The starting design was a 68-residue minibinder modeled against Archease from the Terrabacteria group. It laid its first two helices and the loop after them across a target helix and the neighboring strands and loops.

Target sequence: MRTNPGGYRTFDHTADIGLEAWGPTLAEALRAAADGLQALLVRAGPVRERVRRKFNVRAPDVAALTVAWLNELIFAFDVDFLVFRRFEVRAAAPTELTALGYGETVDRSRHQVGTAVKAATYHDLVVAVDPATTRIRVVLDV

Starting design: SYFERIKEGIEKADSETNAELIYEKAKRLKEEGGYSNESNPELKISAEEAEELYELAKKKLEEVLKKQ

Binder helix 1 ran along target F75 and V79, with salt bridges to target E72 and D80. Helix 2 covered target F81, V106 and V113 and paired with the charges of target D78, R108 and K118. The following loop reached target D141 and the stretch from A120 to H123. All complexes described here were computer models, so every binding outcome is a prediction and none is a measurement. Each variant was made from, and compared with, the best design up to that point, called the working design.

The first variant was A13I/Y35N/L43M. In the binder, A13 rested on target F81, Y35 lay against target K118 and D141 and hydrogen-bonded to the latter, and L43 grazed target N71, F75 and A119. Predicted binding was reduced, and the variant could not be placed reliably on the target. Asparagine may have been too short to do the tyrosine's job, though the mutations could not be judged separately.

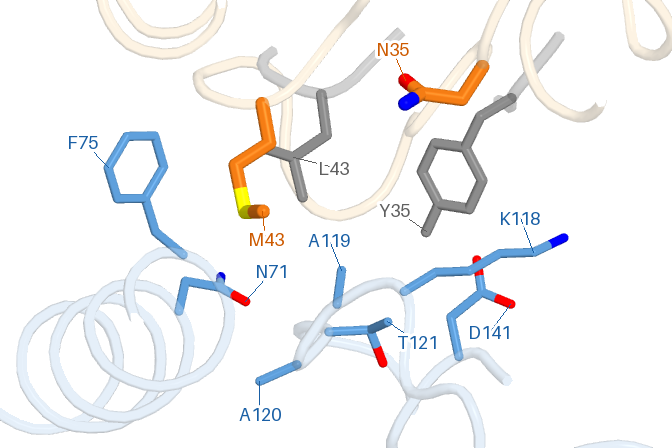
L43M and Y35N near target F75, K118 and D141, with old side chains in gray, new ones in orange and target residues in blue. Dashes in these pictures mark polar contacts in a single prediction; only those that persist from model to model count as bonds in the text.

R5L/K25Y replaced two basic binder residues. R5 formed a salt bridge with target E72 and leaned on target F75, while K25 lay against target D78 and paired with its charge. Computed binding went down sharply, with no dependable model of the complex. Neither leucine nor tyrosine offers a positive charge, so this acidic face of the target had probably lost needed partners.

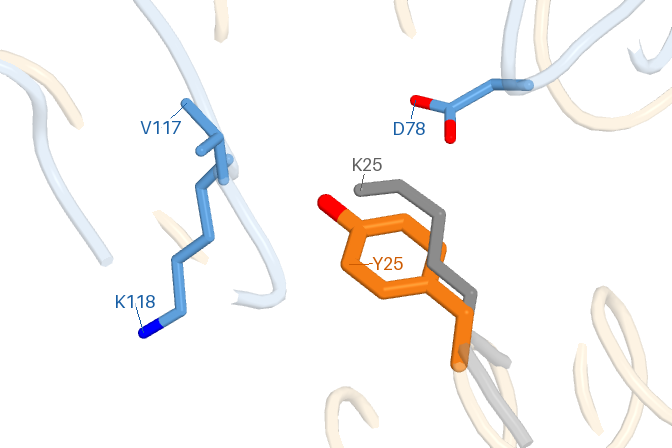
K25Y, overlaid on the earlier design's pose, with target D78, V117 and K118.

K25R changed only the lysine that paired with target D78. The predicted effect was negative. Arginine kept the salt bridge but no longer packed against the aspartate. Binder I6 also lost touch with target D78, and binder R28 lost its hydrogen bond to the backbone of target A116. Charge alone was apparently not enough here, and the slimmer lysine may have fitted better.

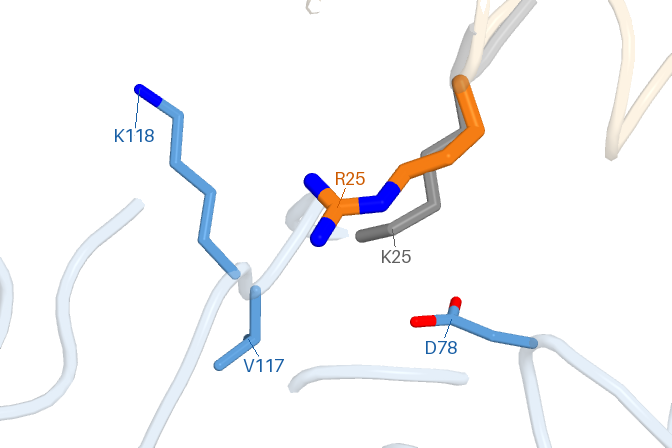
K25R beside target D78, V117 and K118.

In N18I/Y35H/N40S, the mutations fell on N18, which touched target F81, on Y35 at target K118 and D141, and on N40, which lay against target T121 and Y122 and hydrogen-bonded to the backbone of target A120 and Y122. The combination was predicted to destabilize the complex severely, and no convincing pose emerged. Shortening both loop residues may have put their hydrogen-bond partners out of reach, although N18I could also have contributed.

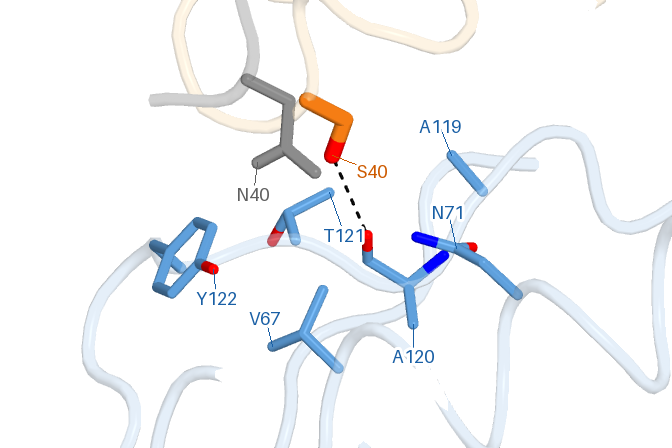
N40S with target N71 and the stretch from A119 to Y122.

E32D/N37D shortened the glutamate that paired with target K118 and put a charge on the asparagine that hydrogen-bonded to target D141. Computed binding went up, and this variant became the working design. D32 kept the salt bridge, whereas D37 gave up the hydrogen bond and only brushed target T121. Binder T17 took over from L21 in contacting target V106. The shorter acid may have held the lysine with less flexibility, but neither mutation was tested alone. The I6 and R28 contacts lost with K25R disappeared here too, which suggested that they were dispensable.

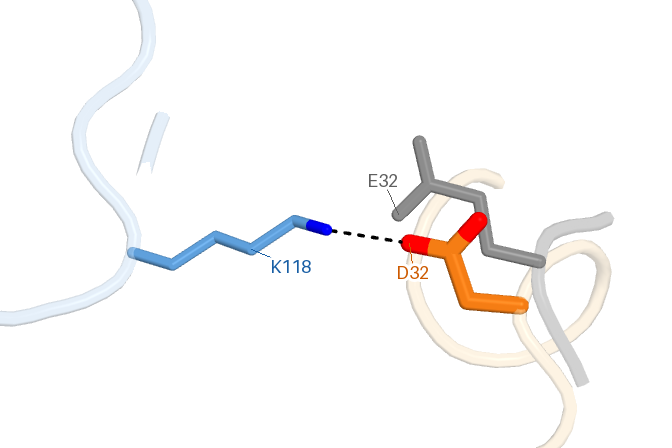
E32D next to target K118.

E8K/E24Q altered two binder glutamates. In the working design, E8 touched target V79 and sat near the like charge of target D80, and E24 formed a salt bridge with target R108. Predicted binding was greatly reduced. Neither new residue held a lasting contact, and binder L21 moved from target R108 to F77. Lysine might have been expected to suit target D80, but no pairing formed, and neutralizing E24 plausibly loosened the hold on the target's R108 loop.

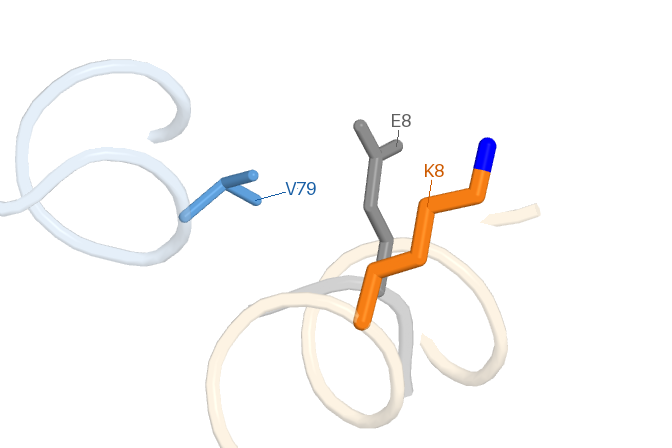
E8K with target V79.

S39V/L43W enlarged two residues in the binder loop, where S39 lay on target Y122 and L43 on target F75. The predicted effect was strongly negative, and the binder's position on the target became uncertain. Tryptophan may have been too bulky for the space beside F75, or the branched valine may have distorted the loop.

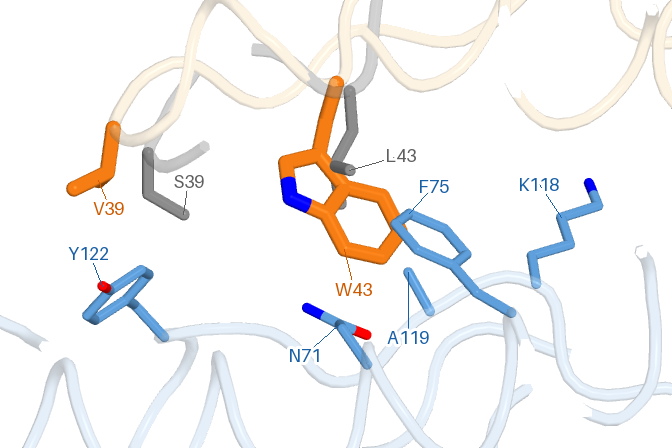
L43W and S39V with target N71, F75, K118, A119 and Y122.

I6T/E24R put a polar residue in place of I6, which made only glancing contact with target D78 and V79, and reversed the charge facing target R108. Computed binding dropped steeply. T6 had no stable partner, and R24 turned up against target E72 and F75, a different part of the site. Contacts of binder E8, L21 and Y35 with target V79, R108 and D141, respectively, were lost. Repulsion between the arginines may have pushed the binder into another pose.

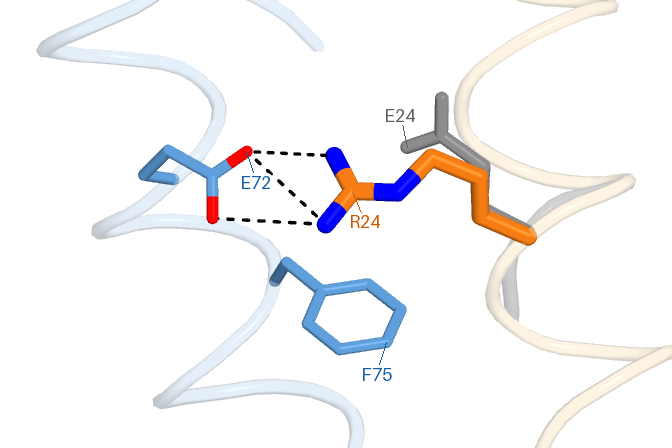
E24R with target E72 and F75, the old binder being superimposed on the new pose.

Y2R was a single mutation at the start of helix 1, where the tyrosine lay on target F75 and hydrogen-bonded to the backbone of target K118. Predicted binding was much improved, and R2 was carried forward into the working design. Arginine preserved both interactions. Elsewhere, binder I6 replaced E8 against target V79, and binder R28 lost a hydrogen bond to the backbone of target V142. These small shifts did not explain so large a gain. Arginine can lie flat on an aromatic ring, and its charge may have complemented the acidic helix that carries F75.

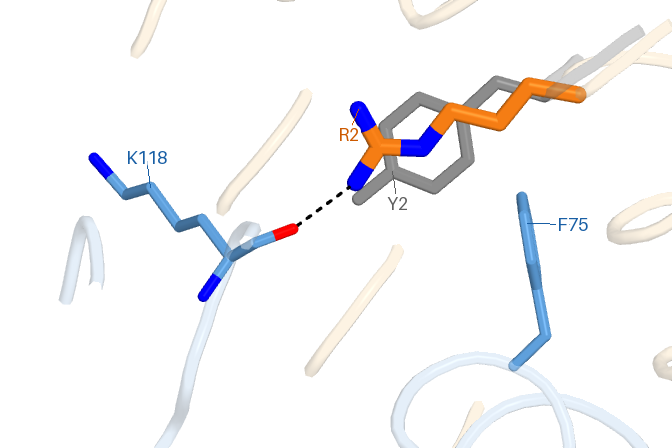
Y2R with target F75 and K118.

A13L/I22L changed two binder residues that sat on target F81, with I22 also touching target V79. The pair was predicted to destabilize the complex substantially. L13 still reached F81, but L22 only skimmed it and target D78. Binder L21 and L43 picked up contacts with target F81 and N71, while R2 came off target F75 and the salt bridges of K12 and E24, to target D80 and R108, broke. Such scattered losses suggested that repacking around F81 had displaced the binder as a whole.

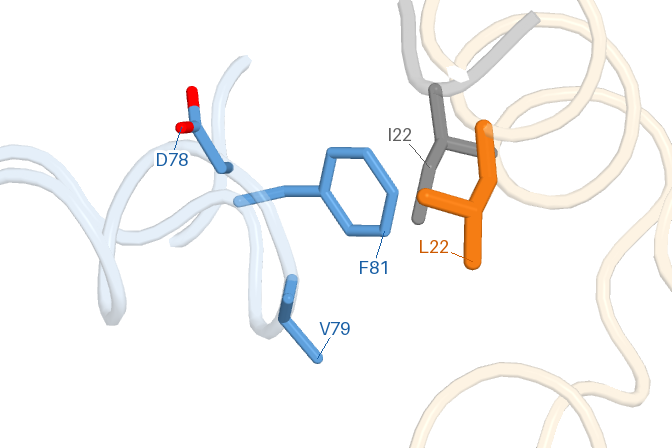
I22L with target D78, V79 and F81.

In I6L/I45V/K67S, only I6 had a regular partner, target V79. I45 in the loop and K67 in helix 3 had none. The predicted effect was positive, and all three mutations joined the working design. L6 made only light contact with target D78 and V79, and V45 and S67 stayed clear of the target. Binder T17, however, gained contact with target D107 and a hydrogen bond to the backbone of target R108, while binder R5 came near the like charge of target R53. The benefit may have been indirect, through the way the helices settled, and could not be assigned to one mutation.

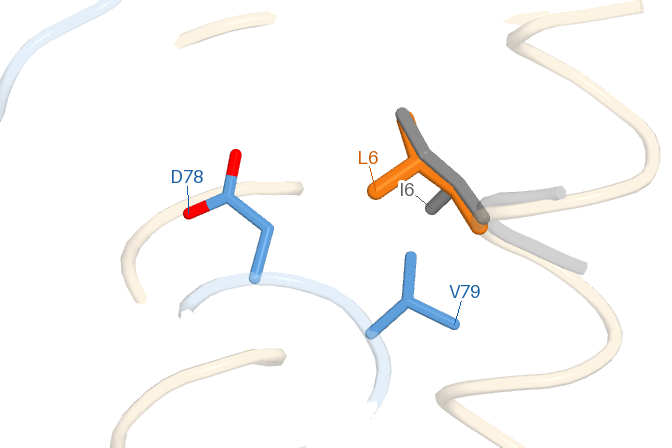
I6L with target D78 and V79.

E20W/D32R replaced the binder acids that formed salt bridges with target R108 and K118, respectively. Computed binding went down by a wide margin. W20 found no lasting partner, and binder T17 slipped off target V106 and D107. R32 did form a salt bridge with target D141, but it also pressed against the positive K118. The new pairing evidently could not make up for that likely repulsion and the loss of the original bridges.

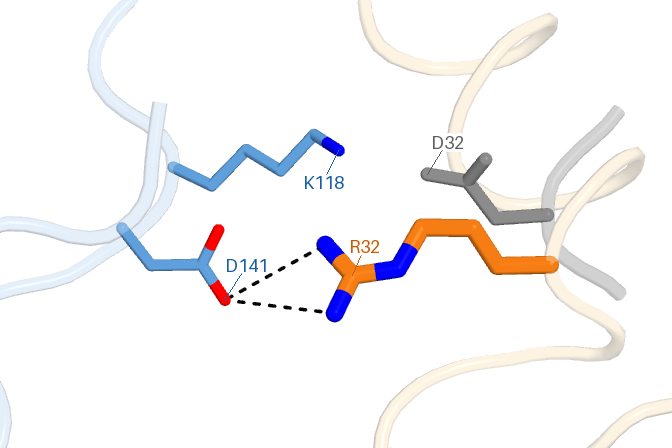
D32R with target K118 and D141.

L43F on its own exchanged the leucine on target F75 for an aromatic ring. Predicted binding was sharply reduced. Phenylalanine actually touched more of the target, reaching N71 and A119 as well as F75, and binder L21 regained target V106. Across the interface, however, binder T17 lost target D107 and its hydrogen bond to the R108 backbone. The larger side chain may have acted as a wedge, a reading consistent with the earlier variant containing tryptophan here.

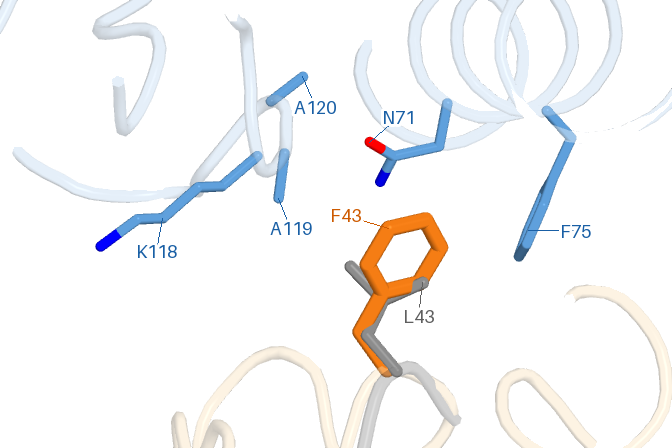
L43F with target N71, F75, K118, A119 and A120.

K12R/Y35F combined two conservative mutations. K12 lay on target V79 and paired with target D80, while Y35 rested on target K118 and A119 and hydrogen-bonded to target D141. The predicted effect was large and negative. R12 kept the salt bridge but left V79. F35, lacking the hydroxyl, lost the hydrogen bond and touched only A119. Binder T17 again let go of target D107 and R108. The missing hydroxyl was a plausible cause, although the arginine may have shared the blame.

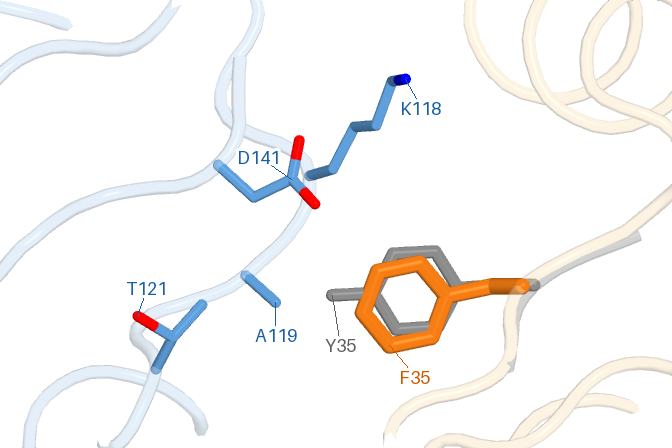
Y35F with target K118, A119, T121 and D141.

E20L/L21E/D32P mutated three positions on helix 2. E20 and D32 paired with target R108 and K118, and L21 nestled against target R108 and V113. Computed binding fell heavily, and the models gave no trustworthy arrangement of the two proteins. The variant removed both acids from their positions, placed a charge against a hydrophobic patch and introduced a proline that could disturb the helix end. Any of these might have been enough.

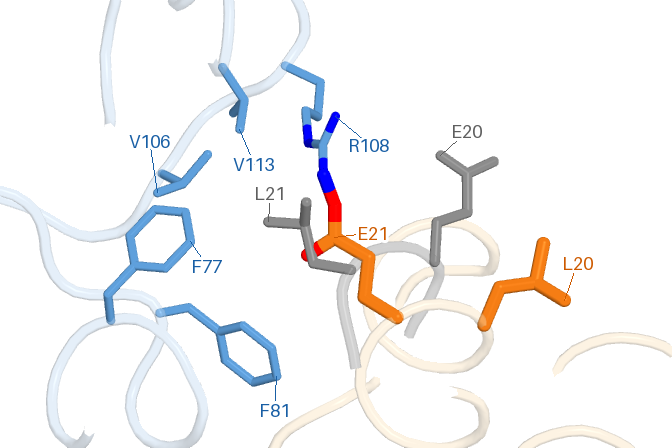
L21E and E20L with target F77, F81, V106, R108 and V113.

R5M/E24L made two charged binder positions hydrophobic. R5 bridged to target E72, lay on target F75 and sat close to target R53, while E24 paired with target R108. Predicted binding was reduced. M5 stayed on F75 without the salt bridge, L24 hardly reached R108, and binder T17 and L21 both lost their hold on that arginine. Any relief from repulsion with R53 seemed to be outweighed by the lost charge pairs.

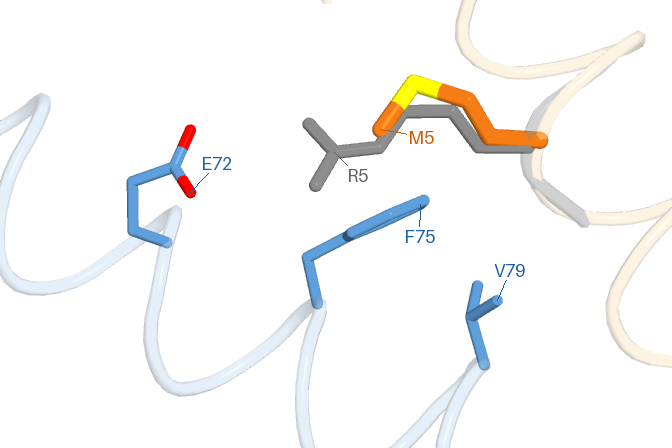
R5M with target E72, F75 and V79.

A13P/I22M/D32E changed A13 and I22, both on target F81, and restored the original glutamate opposite target K118. It was predicted to destabilize the complex markedly. All three new residues kept their predecessors' partners, so their own contacts did not account for the result. Binder T17 lost target V106 and D107, and binder L43 gained target N71, hinting that a stiffer loop or altered packing had shifted the binder.

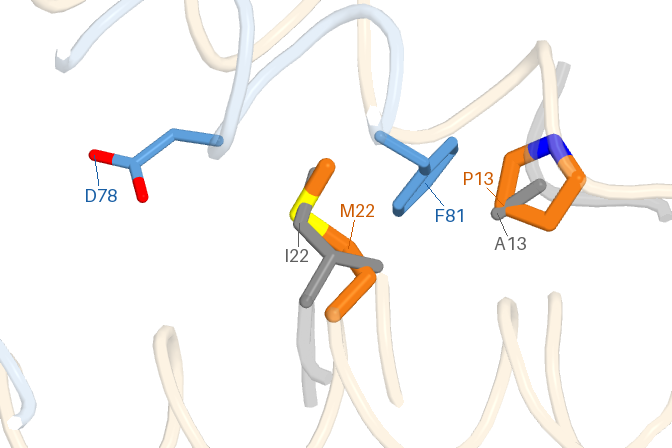
I22M and A13P with target D78 and F81.

The best design overall was therefore Y2R/I6L/E32D/N37D/I45V/K67S. Its predicted binding was far better than that of the starting design, and its interface was modeled with confidence.

Final design: SRFERLKEGIEKADSETNAELIYEKAKRLKEDGGYSDESNPELKVSAEEAEELYELAKKKLEEVLKSQ

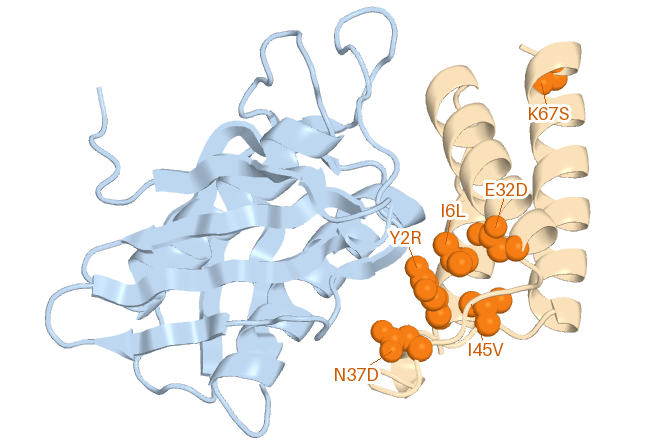
The final complex, with the target in pale blue, the binder in pale orange and the side chains that differ from the start as orange spheres.

The predictions favored a binder that matched the target's charges region by region. Along the target's acidic helix, they favored arginine at binder positions 2 and 5, both on target F75 and the latter paired with target E72, and lysine at 12 and 25, opposite target D80 and D78. Y2R was the clearest single gain, while K25R showed that two basic residues need not be interchangeable. The target's basic residues called for acids, with binder E20 and E24 facing R108 and binder D32 facing K118.

Among the uncharged contacts, the models preferred binder A13, N18 and I22 around target F81, L21 on target V113, T17 against the target's V106 to R108 loop, and L43 on target F75. They also favored tyrosine at binder position 35, with its hydroxyl on target D141, and S39 and N40 beside target Y122. Most of these preferences were inferred from combined mutations and were correspondingly less certain. The changes to avoid, on these predictions, were neutralizing or reversing the paired charges, replacing Y35, and adding bulk beside target F81 or at binder position 43, where extra local contact came with losses elsewhere in the interface.